Mutations in a minibinder against an MmyB-like ligand-binding domain

The starting design was a 65-residue minibinder modelled with its first strand and second helix against an MmyB-like transcription regulator ligand binding domain-containing protein from Actinomycetes. All structures and binding effects here came from computation, not experiment.

Target: MLILDAMTGSSAVVQNGRLDILAANRLGYARYSEIFAAPPANHARFVFLDPRAHDFYPDWQRAANDTAAILRAEAGGDPYDRALCNLVGELSTRSEDFRVRWAEHNVHQHRTGVKQFRHPVVGLLELSFEAMELTADSGLSPMAYSAEPASPSQESLELLASWAATVEREQDENGSVDAAFSLLDRPET

Starting binder: GPYRVIIFQTREEAARSPGFIRWLRREARASDDLRPSVAPDRIDVDVASLELAAEVAAQYMRLAR

Predicted structure:
């Protein structure tokens, strides 16, 4: 097992304004294991189209409200983004929950806050988060999440890290599946 | 090409960053994949991958926030 810091690990993802999740650190992949198991990884698609999202978010109504509001804010910034239009069209076609919320025209951009999650392996997590910038004109945002020190969520993140390390060890013993997956995700040079 | 994580800091936030800066410098010695540039009001981190950008963000949240 890799030596994990005795201090709490933090999870992070890199996402764009359309909420595609483009990358994560090890704990980020583990926390969003259900999203990454069904590529392409998009947070809005998970919230509105995957029934597991209702378990993953203890307050799914708030997650749905926030997600629709984030996409509405993104649409206001670039109304001609074809990929965003395609995503909104898909969600509108396939999700009544999305259609209702999209029609409300609520707008949010959350840079910091607290969110609750229920991970299928470790249970409840209450995490503080912060969004950062990646190169000013890239449209990409690293989002990092951490637990309050000495809290139950801190213990659950440690358990999640231990679980992820076990899964990686089993995958390494079974061959090169991760290597093949990594080749599919490599950016062109 | 390489990615750049940009962290603007107030004076108060910068006072909380020494642990994060130590971590950055340790990682930069261990690998060419990460190159920090530290100024009083901002930290820029050039990284070779988006996964490392995520890790930098996670460590900032853990060590400086």
């Amino acid at each position: 097992m890799l030596i994990l810091d005795a201090m709490t690990g933090s999870s992070a993802v890199v996402q764009n304004g359309r909420l595609d999740i483009l990358a994560a650190n090890r704990l980020g992949y583990a926390r969003y294991s259900e999203i990454f198991a069904a590529p392409p990884a998009n947070h809005a698609r998970f919230v509105f189209l995957d029934p597991r999202a209702h378990d993953f978010y203890p307050d799914w109504q708030r997650a749905a409200n926030d997600t629709a509001a984030i996409l509405r804010a993104e649409a206001g910034g670039d109304p001609y983004d074809r990929a965003l239009c395609n995503l909104v069209g898909e969600l509108s076609t396939r999700s009544e929950d999305f259609r209702v919320r999209w029609a409300e025209h609520n707008v949010h951009q959350h840079r910091t806050g607290v969110k609750q999650f229920r991970h299928p392996v470790v249970g409840l997590l209450e995490l503080s988060f912060e969004a950062m910038e990646l190169t000013a004109d890239s449209g990409l945002s690293p989002m990092a999440y951490s637990a309050e020190p000495a809290s139950p969520s801190q213990e659950s993140l440690e358990l999640l890290a231990s679980w992820a390390a076990t899964v990686e060890r089993e995958q390494d013993e079974n061959g090169s599946v991760d290597a093949a997956f990594s080749l599919l995700d490599r950016p062109e040079t | 090409g390489p990615y750049r994580v940009i962290i603007f800091q107030t004076r108060e936030e910068a006072a909380r960053s020494p642990g994060f800066i130590r971590w950055l410098r340790r990682e930069a010695r261990a690998s060419d994949d990460l190159r920090p540039s530290v100024a009083p009001d901002r930290i820029d981190v050039d990284v070779a991958s988006l996964e490392l950008a995520a890790e930098v963000a996670a460590q900032y949240m853990r060590l400086a926030r």

The binder's strand paired through backbone hydrogen bonds with target E133 and T135. Its second helix lay across target strands, with A54 against target A12, V13, A24 and N25, and M61 against target S128–E130, A144 and S146. Each mutation below was made in the binder, on the current lead (initially this design).

Variant 1 combined E51→L, A54→S and L63→A. E51 had touched target A23 and hydrogen-bonded to target Y29, A54 had rested by target A12 and A24, and L63 had no lasting contact. Predicted affinity decreased sharply, and the binder could not be placed reliably. A polar serine may have suited that largely nonpolar patch poorly, though the mutations could not be separated.

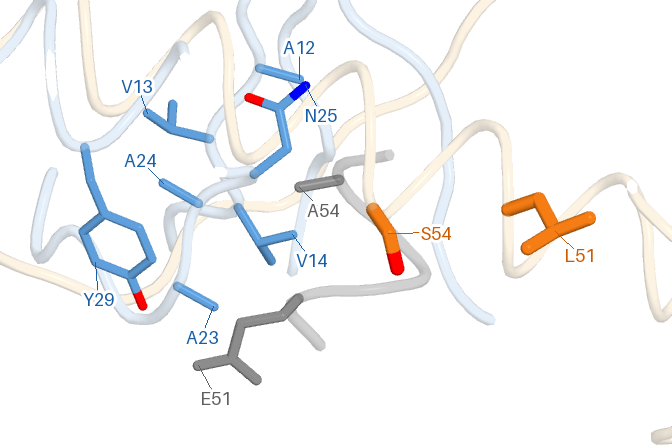
A54→S and E51→L overlaid on the earlier pose near target A12, A24 and Y29, with old side chains gray, new ones orange and target residues blue. In every panel, a dashed line is a polar contact in that particular model; the text goes by what most predictions agree on, which may be fewer bonds.

Variant 2 paired F8→R with E13→P. F8 had grazed target E133, and E13 had no regular partner. Predicted affinity was essentially unchanged. R8 formed a salt bridge with target E133, but binder R65 lost its bridge to target E130 and other contacts lapsed, perhaps cancelling the gain.

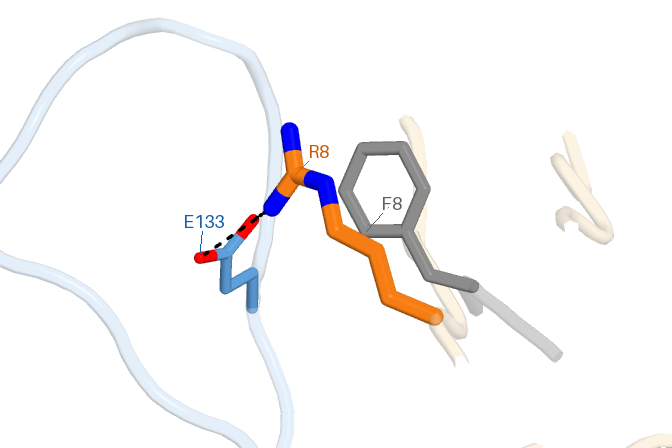
F8→R beside target E133.

Variant 3 again replaced F8, on the fringe of target E133, with F8→R, now alongside L52→A at a position lacking steady contact. It was predicted to bind better and became the current lead. R8 bridged to target E133, while A52 only brushed target I3. Arginine plausibly suited an acidic neighbor better than phenylalanine, but neither mutation was tested alone.

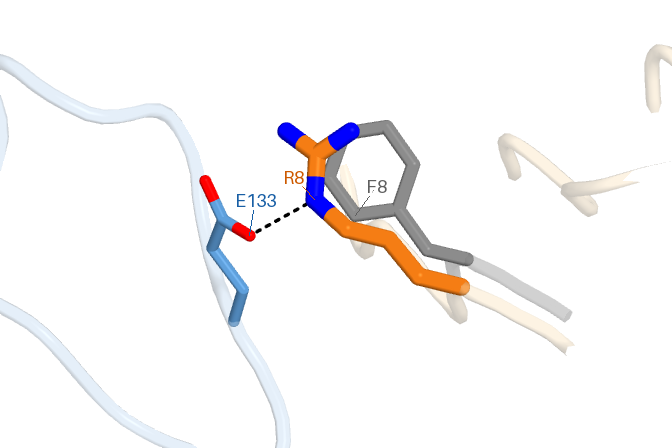
F8→R and target E133.

Variant 4 made E27→D and M61→W. E27 had skimmed target I3, while M61 had nestled between target S128–E130, A144 and S146. The pair was expected to hurt greatly, and no dependable pose emerged. A rigid indole may not have fitted where flexible methionine did.

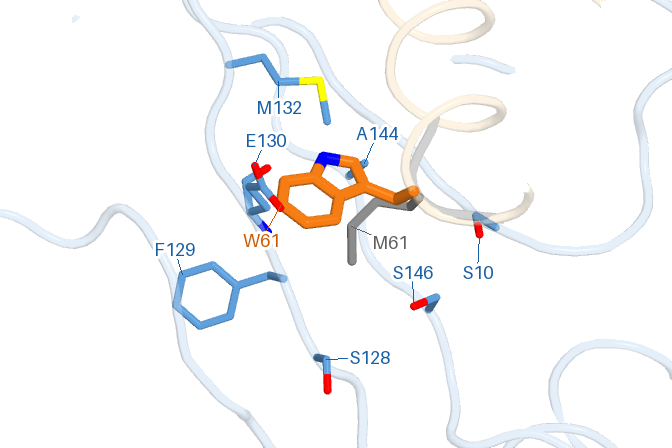
M61→W overlaid on the earlier pose among target F129, E130, A144 and S146.

Variant 5 introduced L50→W and E51→F. L50 had leaned on target L22, A23 and L140, and E51 on target A23 and Y29. It was far inferior by the score. The binder shifted, with W50 reaching target P187 and E188 and F51 meeting target A24, while binder A54 and E55 stopped packing against target N25. The added bulk probably displaced the helix.

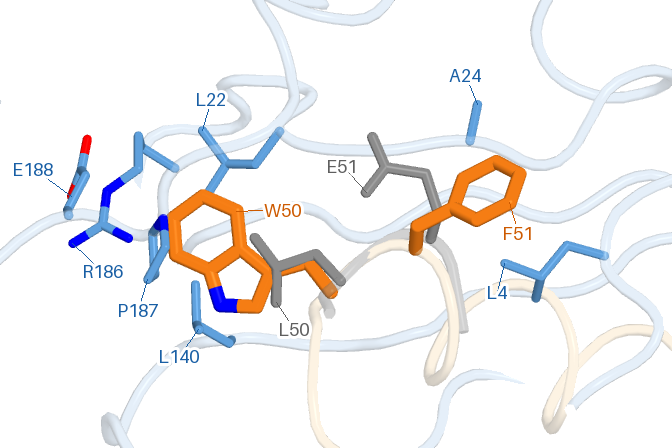
L50→W and E51→F near target L22, A24, L140 and P187.

Variant 6 carried R4→W, Y60→R and R65→H. R4 had hydrogen-bonded through its backbone to target T135, Y60 had covered target M132, and R65 had bridged to target E130. Binding was predicted to be much worse, with no trustworthy placement. Losing both an aromatic contact and a charge pair could have been responsible.

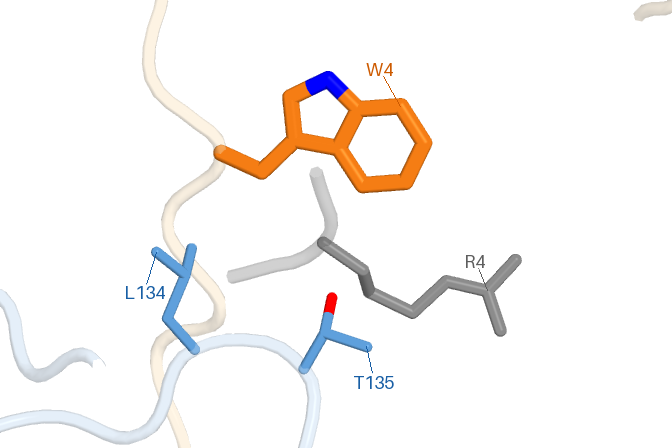
R4→W overlaid on the earlier pose beside target L134 and T135.

Variant 7 brought in E27→W, A30→L and Q59→W. Of the old residues, only E27 had a regular contact, a faint one with target I3. The score hardly moved, and the current lead was kept. W27 settled against target I3, W59 met target M7 and G9, and L30 grazed target E188, while binder E51 lost its hydrogen bond to target Y29. Extra packing at the rim apparently added little overall.

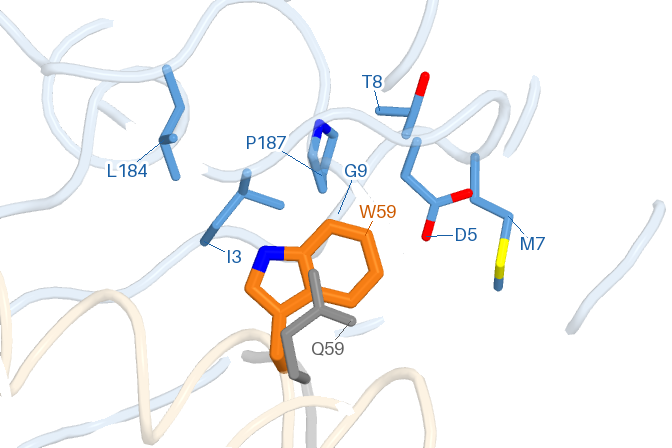
Q59→W near target M7, T8 and G9.

Variant 8 joined E51→P, at the contact with target A23 and Y29, to A54→G, over target A12, A24 and N25. Predicted affinity decreased steeply, and the pose was uncertain. Proline and glycine both tend to destabilize helices, and glycine also removed a packing methyl group, so either could have mattered.

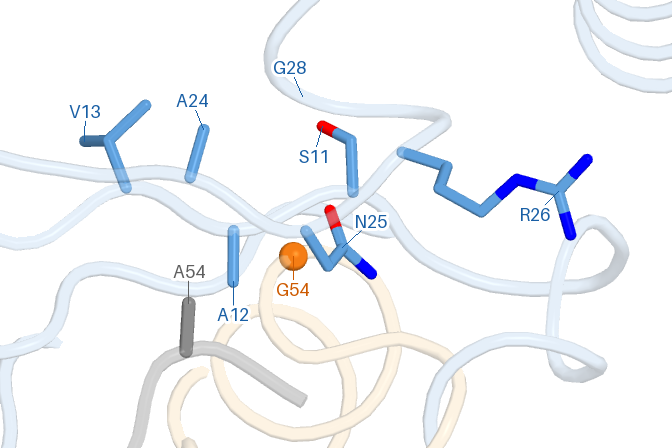
A54→G overlaid on the earlier pose by target A12, A24 and N25.

Variant 9 consisted of R4→H, R8→M and E27→K. R4 had paired with the backbone of target T135, R8 had bridged to target E133, and E27 had just reached target I3. It was predicted to bind far worse and had no convincing pose. Methionine could not keep the salt bridge, but that seemed an incomplete explanation, since the starting design had docked without it.

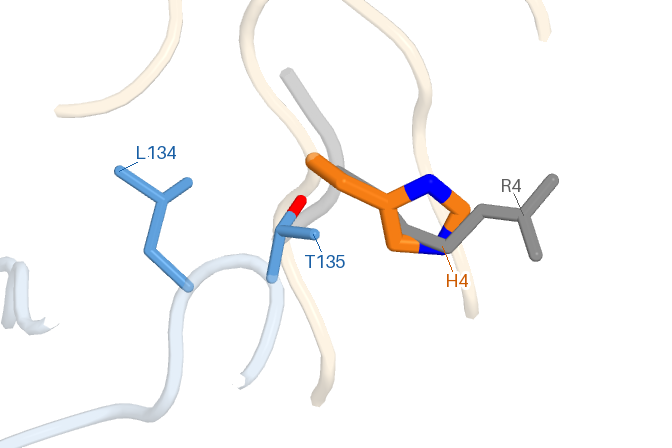
R4→H overlaid on the earlier pose next to target L134 and T135.

Variant 10 combined E55→D and M61→F. E55 had touched target I3 and hydrogen-bonded to target N25, and M61 had occupied the site by target F129 and A144. These were expected to hurt considerably. The shorter D55 scarcely reached target N25, while F61 kept methionine's neighbors and added target Y145. The lost hydrogen bond or a strained fit of the ring may have been the cost.

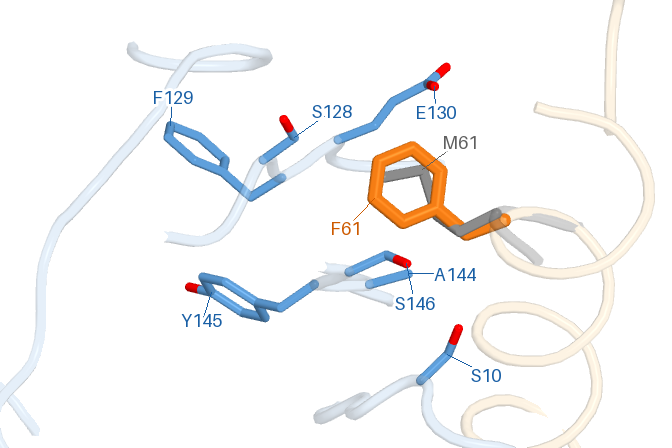
M61→F among target F129, A144, Y145 and S146.

Variant 11 made V5→L, I6→V and A54→V. V5 had touched target L134, I6 had paired with and packed against target E133, and A54 had faced target A12, A24 and N25. Predicted affinity increased, making this the current lead. L5 now also reached target M132 and P142, V6 kept the backbone pairing, and V54 added target V13, V14 and A23. Elsewhere, binder R8 and E13 engaged target R111, while E51 lost its contacts. Slightly larger aliphatic groups at 5 and 54 probably filled spare room, though neither was isolated.

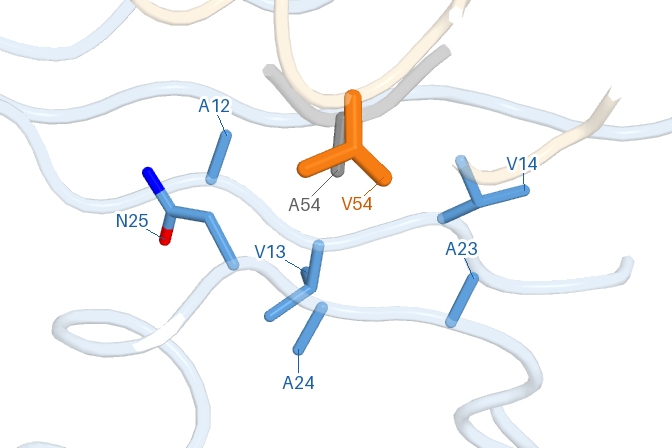
A54→V against target A12–V14 and A23–N25.

Variant 12 paired I7→W with E13→K. I7 had rested on target M132, and E13 had formed a salt bridge with target R111 while lying near the like-charged target E130. It was inferior by the score. W7 still touched target M132, but K13 found no partner, and binder V6 and R8 lost their polar links to target E133. Charge reversal near target R111, or tryptophan disturbing the strand, could account for this.

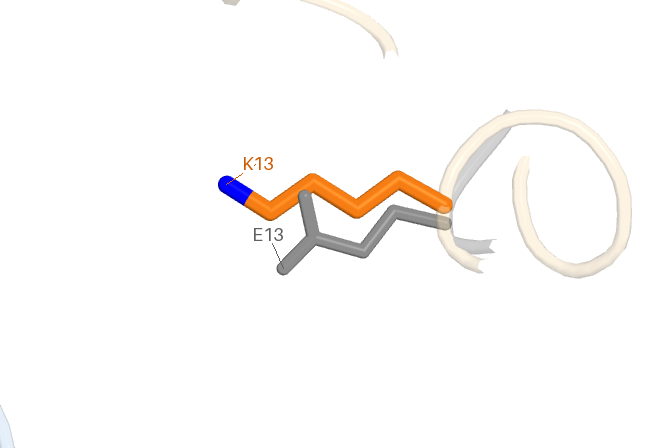
E13→K, with the old binder overlaid on the new pose and no target residue near enough to draw.

Variant 13 introduced L5→E and A58→Y. L5 had sat among target M132, L134 and P142, and the backbone of A58 had hydrogen-bonded to target S10. Much worse binding was predicted, without a reliable pose. Likely causes were a charge in a hydrophobic site and a large ring where the helix ran close to the target.

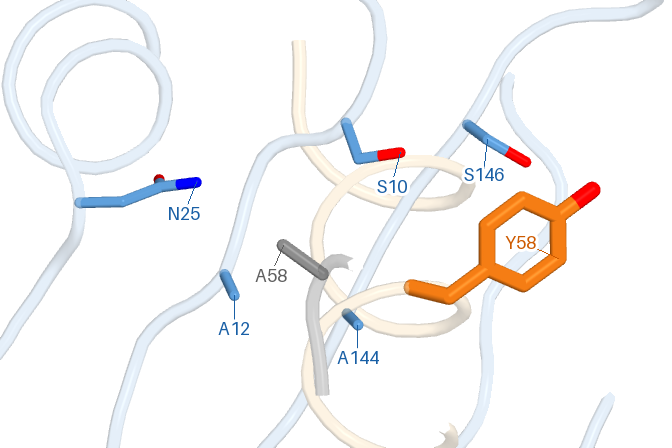
A58→Y overlaid on the earlier pose near target S10, A12 and N25.

Variant 14 carried E13→N and E27→K. E13 had bridged to target R111, and E27 had lain against target L2. Predicted affinity decreased. Neither new residue held a contact, and binder R8 and L34 let go of target R111 and L2, respectively. The acid at 13 may have become useful once it had a partner; replacing it in variant 2, before that bridge existed, had brought no net cost.

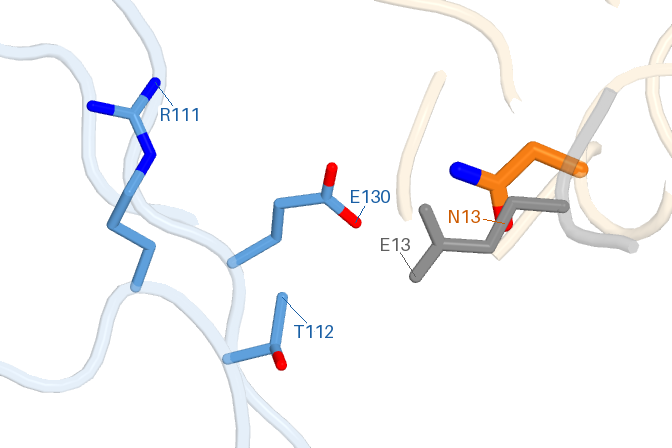
E13→N near target R111, T112 and E130.

Variant 15 made V54→F and M61→Y. V54 had covered target A12–V14 and A23–N25, and M61 had lain against target F129, E130 and A144–S146. The result was greatly inferior by the score, with no credible placement. Either ring may have overfilled its site.

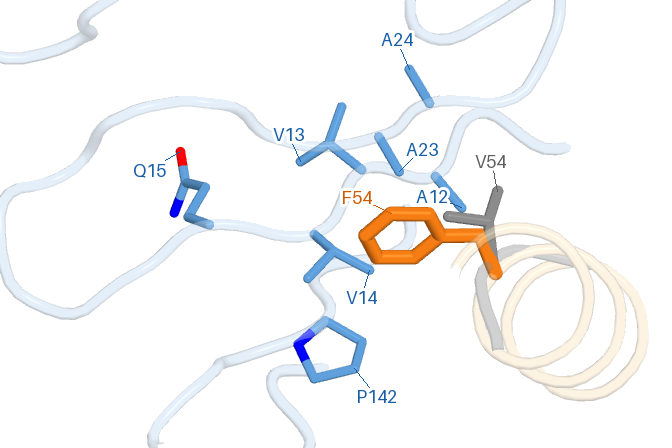
V54→F overlaid on the earlier pose among target A12, V14, A23 and A24.

The best design overall was variant 11, carrying V5→L, I6→V, F8→R, L52→A and A54→V. It had a confidently modelled interface and was predicted to bind far better than the start.

Final binder: GPYRLVIRQTREEAARSPGFIRWLRREARASDDLRPSVAPDRIDVDVASLEAAVEVAAQYMRLAR

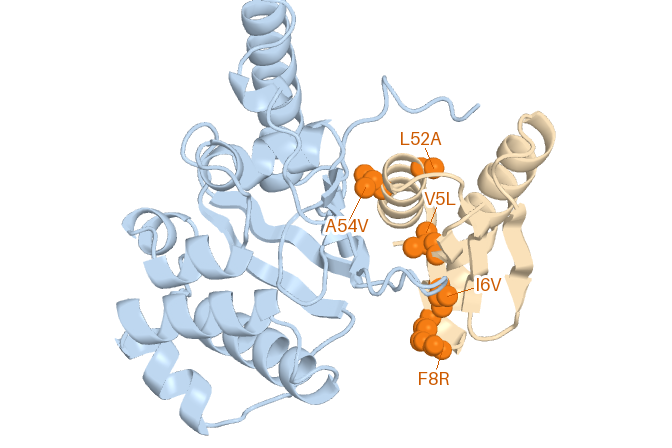
The final complex, with the target pale blue, the binder pale orange and side chains differing from the start as orange spheres.

For this target, the predictions favored a binder strand paired through positions 4 and 6 with target T135 and E133, with leucine at 5 against target M132, L134 and P142. On the second helix they favored leucine at 50 by target L22 and L140, valine at 54 over target A12–V14 and A23–N25, alanine at 58, and flexible methionine at 61 by target F129 and A144. Complementary charges flanked these contacts, with binder R8, E13 and R65 meeting target E133, R111 and E130, respectively.

The predictions disfavored variants with new aromatic rings at 50, 54, 58 or 61, a charge at 5, serine or glycine at 54, or proline at 51, while added bulk at the rim brought no net gain. Because mutations always came in groups, each single-position preference remained an inference.